# Fitting a minibinder to a clostridial acetyltransferase

How can a small protein cover greasy side chains while also satisfying the charges and backbone groups around them? That is the problem at this site on a GNAT-family acetyltransferase from Clostridium. All structures and binding effects here are computed rather than measured, and they may be mistaken.

Target sequence: MNDLKWEPLSVNHAEELLALWGDSDVIRYTAIPAPCSLEQIRSRIDSLSAFDVFVIRMEGEAMGVVGCIRMDGPGERYGVFYQLKKIFWGKGFATRAVEQLLMKMKEKSSSAVFYADVVAGNIASEKILRHFHFHCISVEEDGFERDGIKRAVRKYKL

Starting binder, 66 residues: SRIREILERMLAALRRTGVNPKLEAAVERQLRRVDRGQEDAVRYQVAKYLLDYDFSDDGTPAIVPL

Predicted structure:
């Protein structure tokens, strides 16, 4: 029954996010290099703080980040993303965070439409999206490449 | 604007390393869209770049080659 606390992302979170963005399993489906320095993390946070990105905390522990970014086009369109530290995987915490995000956004805009991109092979992320009834609307073949391996990017809509 | 500042920082980092000319060209295109007043159209893509790449200026390779 512990509540998730949402804190706007700020440079004060940099050290707490070493276990997030410095974890090769967490950044597998990104082009972020490992190892990741504290200075690289501070720089990323400084830029990301221009967007609606939040640190999710439970019982004093920063679990990861969640964001909801307004997209161009008609109506209220938002791209969502989430990344959790590996020690919090498989425990339903990402699902709880996405649920709260969707509820908050629908309270502010009942016509909100949500999008998310997932690299093929990121099964955990796709399961969360399917749980909330996101559906795949397109596939960008070879949309992602890391270490010479190309993967599709699946684009989801709710 | 803040989005312009972020894109300019990205471009500077990409030009300094020179390791990802495709991403460099893509960032230049987004900056031109901002110059044409299309800042809202690029916000999501800019955030995705920040989540997918590193643009720090600490001497470590900031961008993983494709």
């Amino acid at each position: 029954m512990n509540d998730l606390k949402w804190e706007p992302l700020s440079v004060n979170h940099a050290e707490e996010l070493l276990a997030l963005w410095g974890d090769s399993d967490v950044i597998r489906y990104t082009a972020i290099p490992a190892p990741c320095s504290l200075e690289q993390i501070r720089s990323r946070i400084d830029s990301l703080s221009a967007f609606d990105v939040f640190v999710i905390r439970m019982e004093g522990e920063a679990m990861g980040v969640v964001g909801c970014i307004r997209m161009d086009g008609p109506g209220e369109r938002y791209g969502v993303f989430y990344q959790l530290k590996k020690i919090f995987w498989g425990k339903g915490f990402a699902t709880r965070a996405v649920e709260q995000l969707l509820m908050k956004m629908k309270e502010k805009s009942s016509s909100a439409v949500f999008y998310a991109d997932v690299v093929a092979g990121n099964i955990a992320s796709e399961k969360i999206l399917r749980h909330f009834h996101f559906h795949c609307i397109s596939v960008e073949e070879d949309g992602f490449e890391r270490d010479g391996i190309k993967r599709a990017v699946r684009k989801y809509k709710l | 604007s803040r989005i312009r500042e972020i894109l300019e920082r990205m471009l500077a980092a990409l030009r300094r390393t020179g390791v990802n000319p495709k991403l460099e060209a893509a960032v230049e295109r987004q900056l031109r869209r901002v110059d044409r007043g299309q800042e809202d159209a690029v916000r999501y893509q800019v955030a995705k770049y920040l989540l997918d790449y590193d643009f720090s200026d600490d001497g470590t390779p900031a961008i993983v080659p494709l």

Each candidate makes substitutions in the working design, the best binder so far, and is compared with it.

## Helix 3 and the loops

What happens with p.Tyr44Val, p.Ala47Phe and p.Tyr53Ile? The calculation strongly disfavors them. In the working design, Tyr44 lies against target Ile69, Met71 and Gly79, Ala47 against target Phe51 and Ile69, and Tyr53 against target Ala31. The candidate cannot be placed reliably. Valine may leave a gap and phenylalanine may crowd a tight space, but their effects cannot be separated.

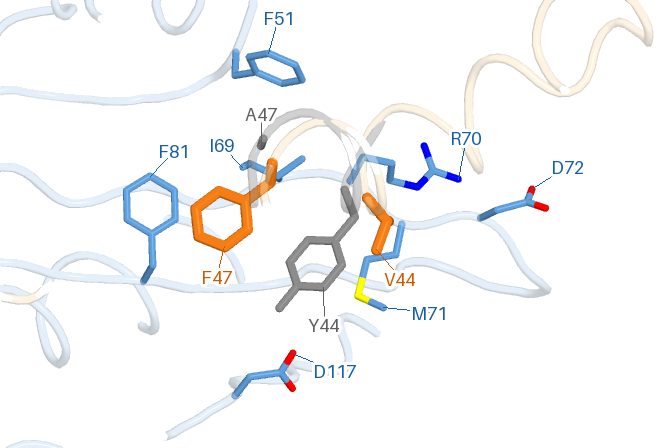
Binder p.Tyr44Val and p.Ala47Phe are overlaid on the earlier pose near target Phe51, Ile69 and Met71, with old side chains gray, new ones orange and target residues blue. The close-ups each come from a single predicted structure, whose polar contacts are dashed; the discussion ignores those that don't recur across predictions.

How do p.Asn20Asp, p.Asp40Pro and p.Pro61Leu fare? Their predicted effect is negative. Binder Asn20 has no stable partner, while Asp40 and Pro61 only graze target Asp72 and Pro33, respectively. The new binding arrangement is uncertain, and such light contacts do little to explain the result.

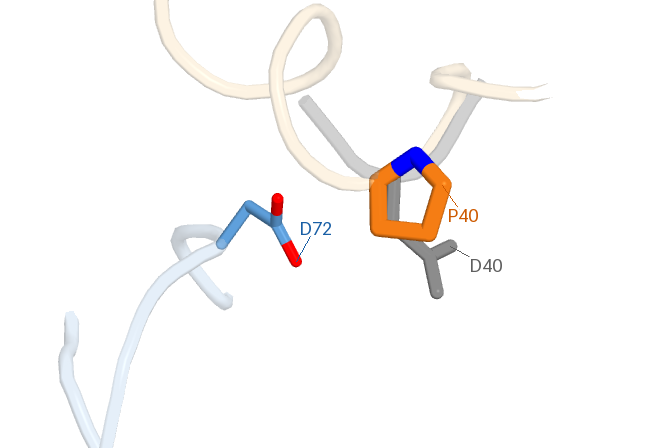
Binder p.Asp40Pro is shown with target Asp72.

What follows from p.Ile6Asn, p.Asp52Val and p.Asp54Ser? The predicted effect is strongly negative, with no dependable placement. Beforehand, binder Ile6 rests on target Ser47, and Asp52 makes backbone hydrogen bonds with target Ala31 and Ile32. Binder Asp54 hydrogen-bonds to target Gln40 and forms a salt bridge with target Arg44. Serine cannot supply that charge, which may contribute.

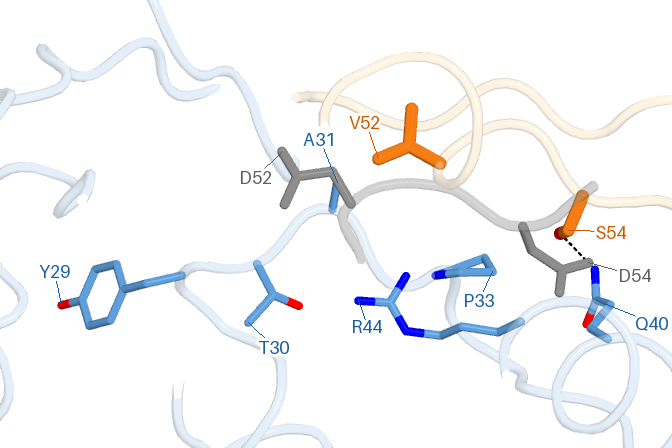
Binder p.Asp54Ser and p.Asp52Val appear near target Ala31, Pro33, Gln40 and Arg44.

## The hydrophobic patch and its acidic surroundings

What do p.Arg9Lys, p.Leu51Met and p.Leu66Asp do? They are strongly favored, and all enter the working design. In helix 1, Lys9 trades arginine's contacts with target Asp46 and Ser47 for a hydrogen bond to target Ser43, while binder Arg2 leaves target Ala50. In helix 3, Met51 keeps leucine's contacts with target Leu48 and Phe81 and also reaches target Gln83. In the tail, Asp66 now meets target Glu145 despite their like charges. This candidate alone cannot assign the credit.

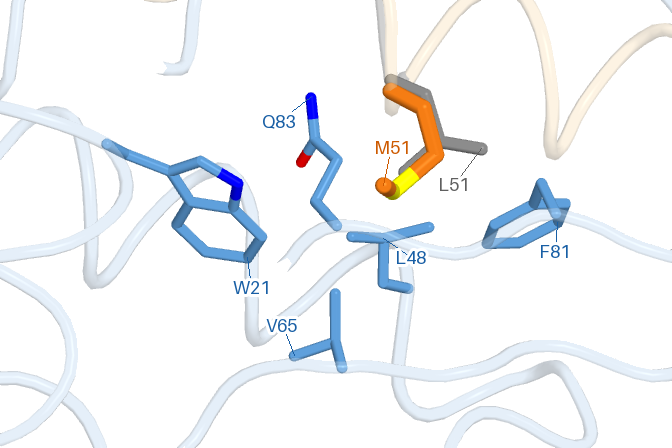
Binder p.Leu51Met is shown among target Leu48, Phe81 and Gln83.

And p.Asp40Val, p.Ala41Tyr and p.Pro65Tyr? This set is disfavored. Binder position 40 gives up target Asp72 and only brushes target Arg70, Tyr41 keeps alanine's contact with Asp72, and Tyr65 reaches target Asp147. Binder Arg33 gains a salt bridge to target Asp72, but binder Asp52 and Asp54 lose their bonds to target Ile32 and Arg44, respectively. Those losses may outweigh the gains.

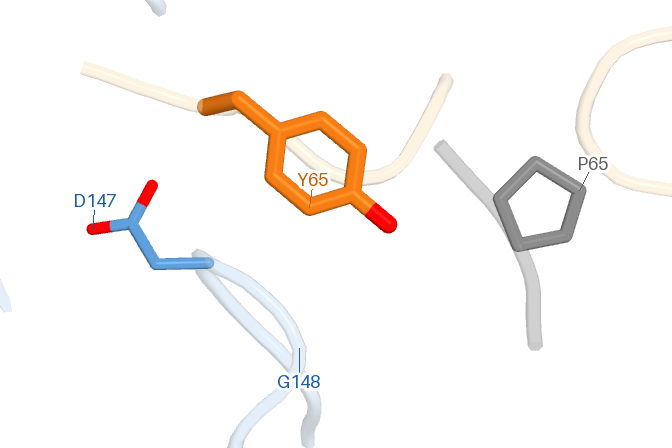
Binder p.Pro65Tyr appears near target Asp147 and Gly148, with the old binder overlaid on the new pose.

What comes of p.Arg2Glu, p.Asp40Ser and p.Asp66Asn? The predicted effect is strongly negative. Binder Arg2 makes a salt bridge and a hydrogen bond with target Asp46, whereas Glu2 merely rests on target Ala50. Binder Ile6 also leaves target Ser47. Ser40 stays against target Asp72, and Asn66 skims target Asp147. Charge reversal beside an acid is a plausible cost, which new hydrogen bonds from binder Tyr44 apparently cannot offset.

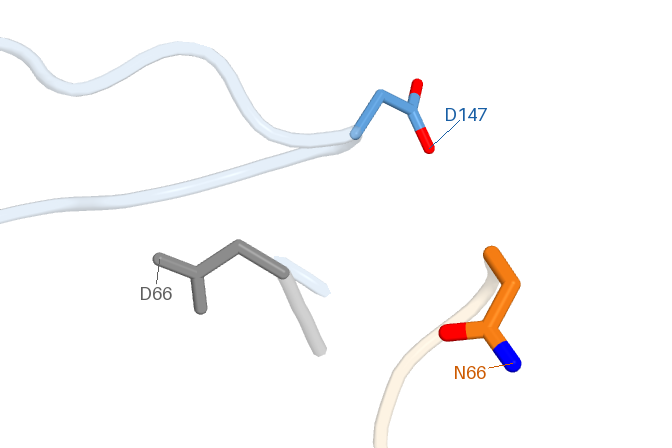
Binder p.Asp66Asn appears near target Asp147, with the old binder overlaid on the new pose.

Does p.Pro65Asn alone matter? The predicted effect is about neutral, so proline stays. Its faint contact with target Glu145 disappears, as does the packing of binder Asp40 against target Asp72, suggesting that neither is crucial.

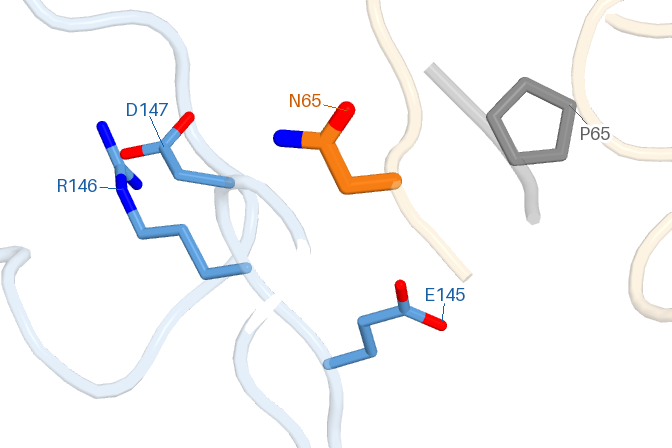
Binder p.Pro65Asn appears near target Glu145, Arg146 and Asp147, with the old binder overlaid on the new pose.

## Around target Phe51 and Phe81

How does the calculation treat p.Ile3Met, p.Asp58Tyr and p.Gly59Met? It disfavors them. Met3 meets target Phe51 as isoleucine does. In the binder's loop, Tyr58 loses aspartate's glancing contacts with target Ser37 and Gln40, and Met59 finds no partner. Binder Lys9 also loses its hydrogen bond. Bulky groups left exposed may be part of the cost.

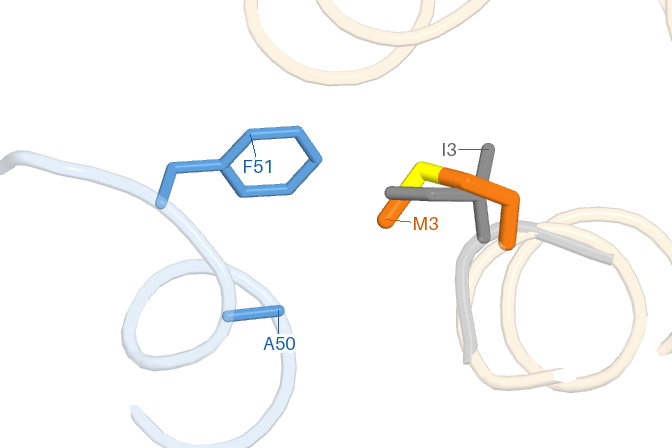
Binder p.Ile3Met is shown beside target Ala50 and Phe51.

What about p.Ala41Leu, p.Leu50Val and p.Ile63Trp? They are strongly disfavored, and no trustworthy complex emerges. Binder Ala41 ordinarily touches target Asp72, Ile63 has no steady partner, and Leu50 nestles among target Ser47, Leu48 and Phe51. Valine is shorter and less suited to helices, so it may disturb that packing, though either larger replacement could also hurt.

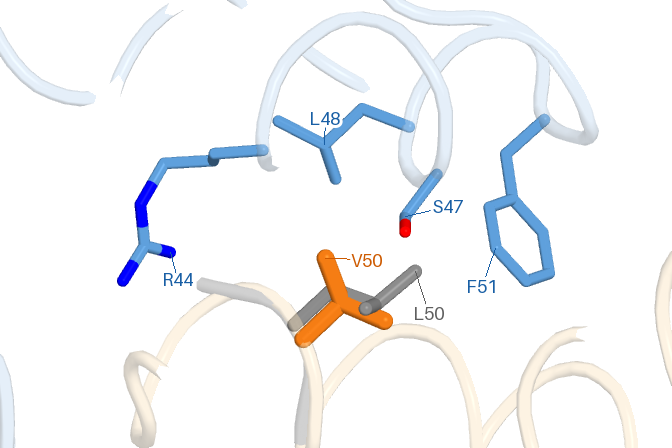
Binder p.Leu50Val is shown with target Arg44, Ser47, Leu48 and Phe51.

What does p.Met51Leu do by itself? Its predicted effect is negative. Leucine retains target Leu48 and Phe81 but misses target Gln83. This isolates a benefit of methionine, probably the reach of its flexible, unbranched side chain.

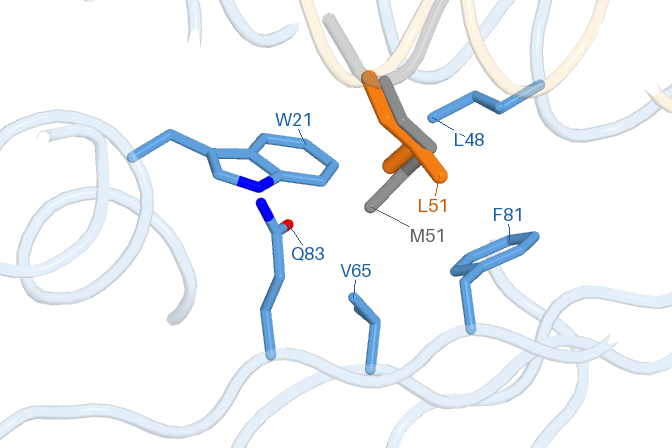
Binder p.Met51Leu is shown among target Leu48, Phe81 and Gln83.

How do p.Asp40Glu, p.Val46Ser and p.Met51Phe compare? The calculation strongly disfavors them and leaves the binder's placement unresolved. Serine removes the nonpolar surface that Val46 offers target Phe51, and a rigid ring may not fit methionine's space. Neither idea is tested apart from the longer acid near target Asp72.

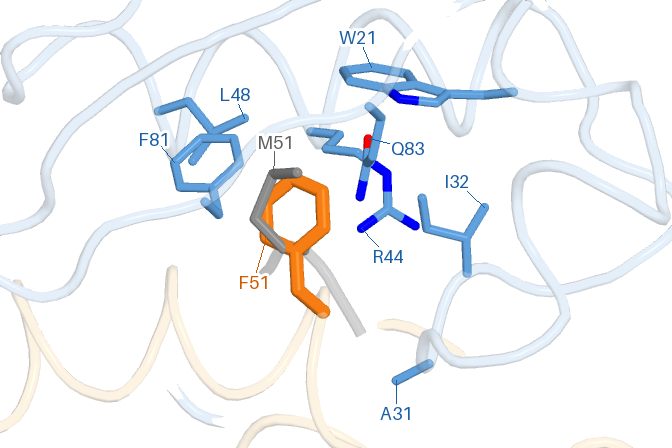
Binder p.Met51Phe appears with target Trp21, Leu48, Phe81 and Gln83.

## The tail and the start of helix 3

What is the effect of p.Ile63Ala? It is predicted to be positive, and Ala63 joins the working design. Neither side chain steadily touches the target, so the contacts do not explain the gain.

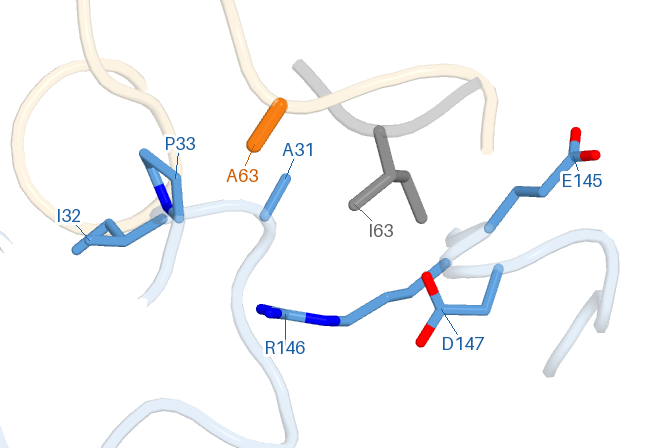
Binder p.Ile63Ala is shown with target Pro33, Glu145 and Arg146.

Where do p.Asp40Gly, p.Ala62Pro and p.Asp66Asn lead? The prediction is essentially unchanged, and they are not kept. Gly40 replaces a faint touch on target Asp72 with a hydrogen bond between backbones, and binder Tyr44 gains one to target Val80. Both tail positions remain unengaged. Added bonds evidently do not guarantee improvement.

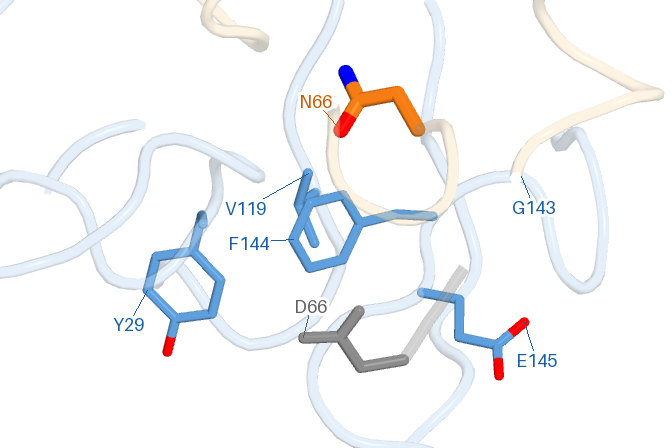
Binder p.Asp66Asn appears with target Tyr29, Phe144 and Glu145, with the old binder overlaid on the new pose.

How does p.Ala41Asn fare alone? It is disfavored. Both residues lie against target Asp72, so contacts give no explanation. Asparagine's weaker tendency to form a helix is one possibility.

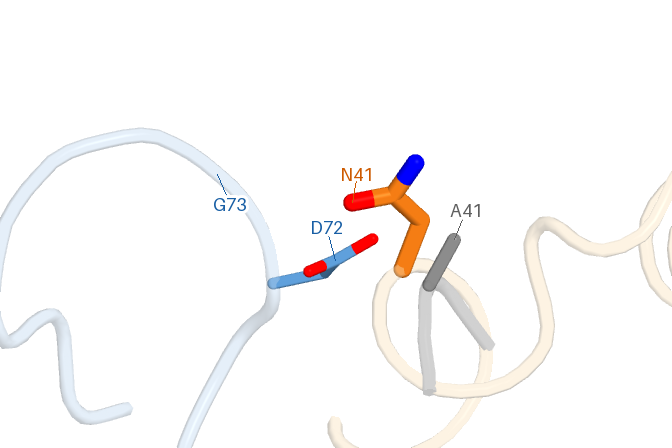
Binder p.Ala41Asn is shown beside target Asp72 and Gly73.

What happens with p.Asp40Gly, p.Ala62Pro and p.Ala63Ile? The predicted effect is positive, and all are carried forward. Gly40 again bonds to the backbone of target Asp72, although binder Ala41 loses its contact there. Binder Tyr44 gains a hydrogen bond to the backbone of target Asp117, Pro62 grazes target Glu39, and Ile63 has no steady partner. Since alanine is favored at position 63 in the earlier setting, the preference there may depend on its neighbors.

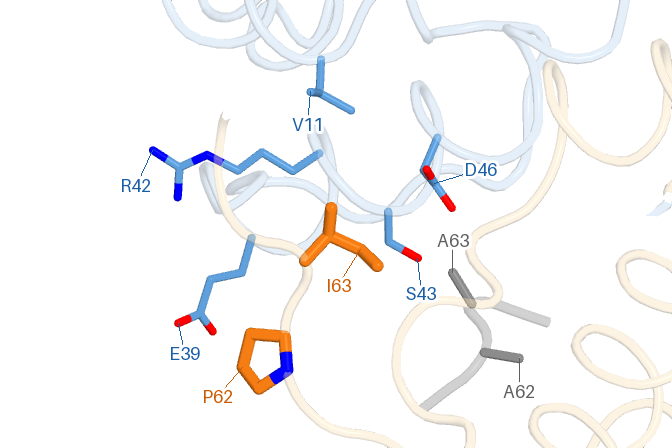
Binder p.Ala63Ile and p.Ala62Pro appear with target Glu39, Arg42 and Ser43, with the old binder overlaid on the new pose.

And p.Met51Leu, p.Ile63Ala and p.Asp66Asn? Together they are strongly disfavored. Leu51 keeps target Phe81 but loses target Leu48 and Gln83, while neither tail position engages the target before or after. This agrees with the earlier leucine result, although the tail may contribute.

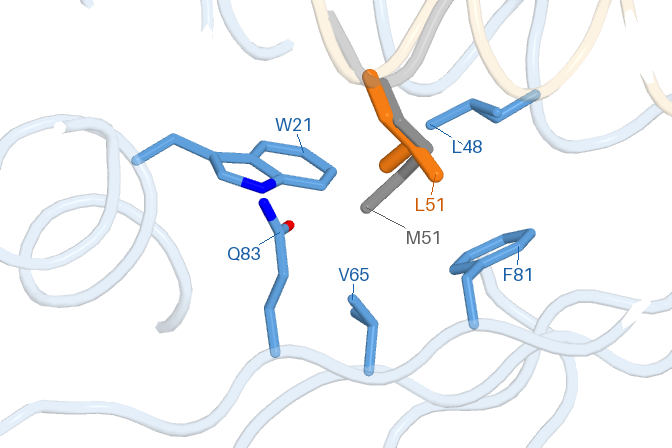
Binder p.Met51Leu is shown with target Trp21, Leu48, Phe81 and Gln83.

## The whole interface

The best design overall is: SRIREILEKMLAALRRTGVNPKLEAAVERQLRRVDRGQEGAVRYQVAKYLMDYDFSDDGTPPIVPD

It carries p.Arg9Lys, p.Asp40Gly, p.Leu51Met, p.Ala62Pro and p.Leu66Asp. The calculation strongly favors it over the start and models its interface confidently.

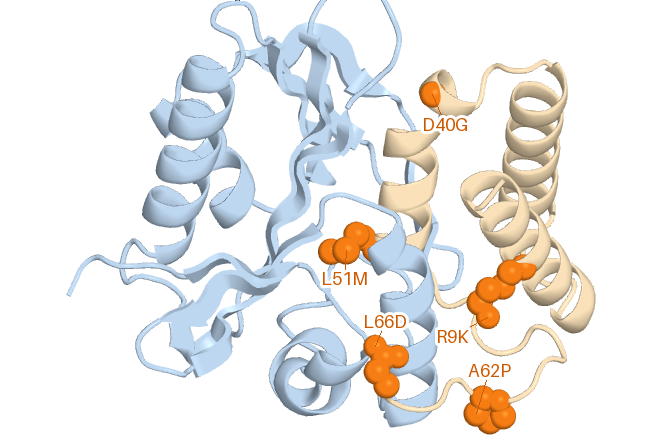
The whole complex shows the target in pale blue and the binder in pale orange, with side chains that differ from the start as orange spheres.

The predictions favor a nonpolar face, built from binder Ile3, Ile6, Val46, Ala47 and Leu50, around target Phe51. Binder Tyr44 extends it over target Ile69 and Met71 while hydrogen-bonding to the target's backbone. The clearest interface preference is methionine over leucine at binder position 51, reaching target Leu48, Phe81 and Gln83.

Around that face, favored designs pair binder Arg2, Lys48 and Asp54 with target Asp46, Asp117 and Arg44, respectively. The best also keeps Gly40 and Ala41 small near target Asp72. The predictions argue against asparagine at binder position 41 and, from combined substitutions only, against reversing Arg2's charge, neutralizing Asp54, shrinking Tyr44, Val46 or Leu50, or placing rings at positions 47 and 51.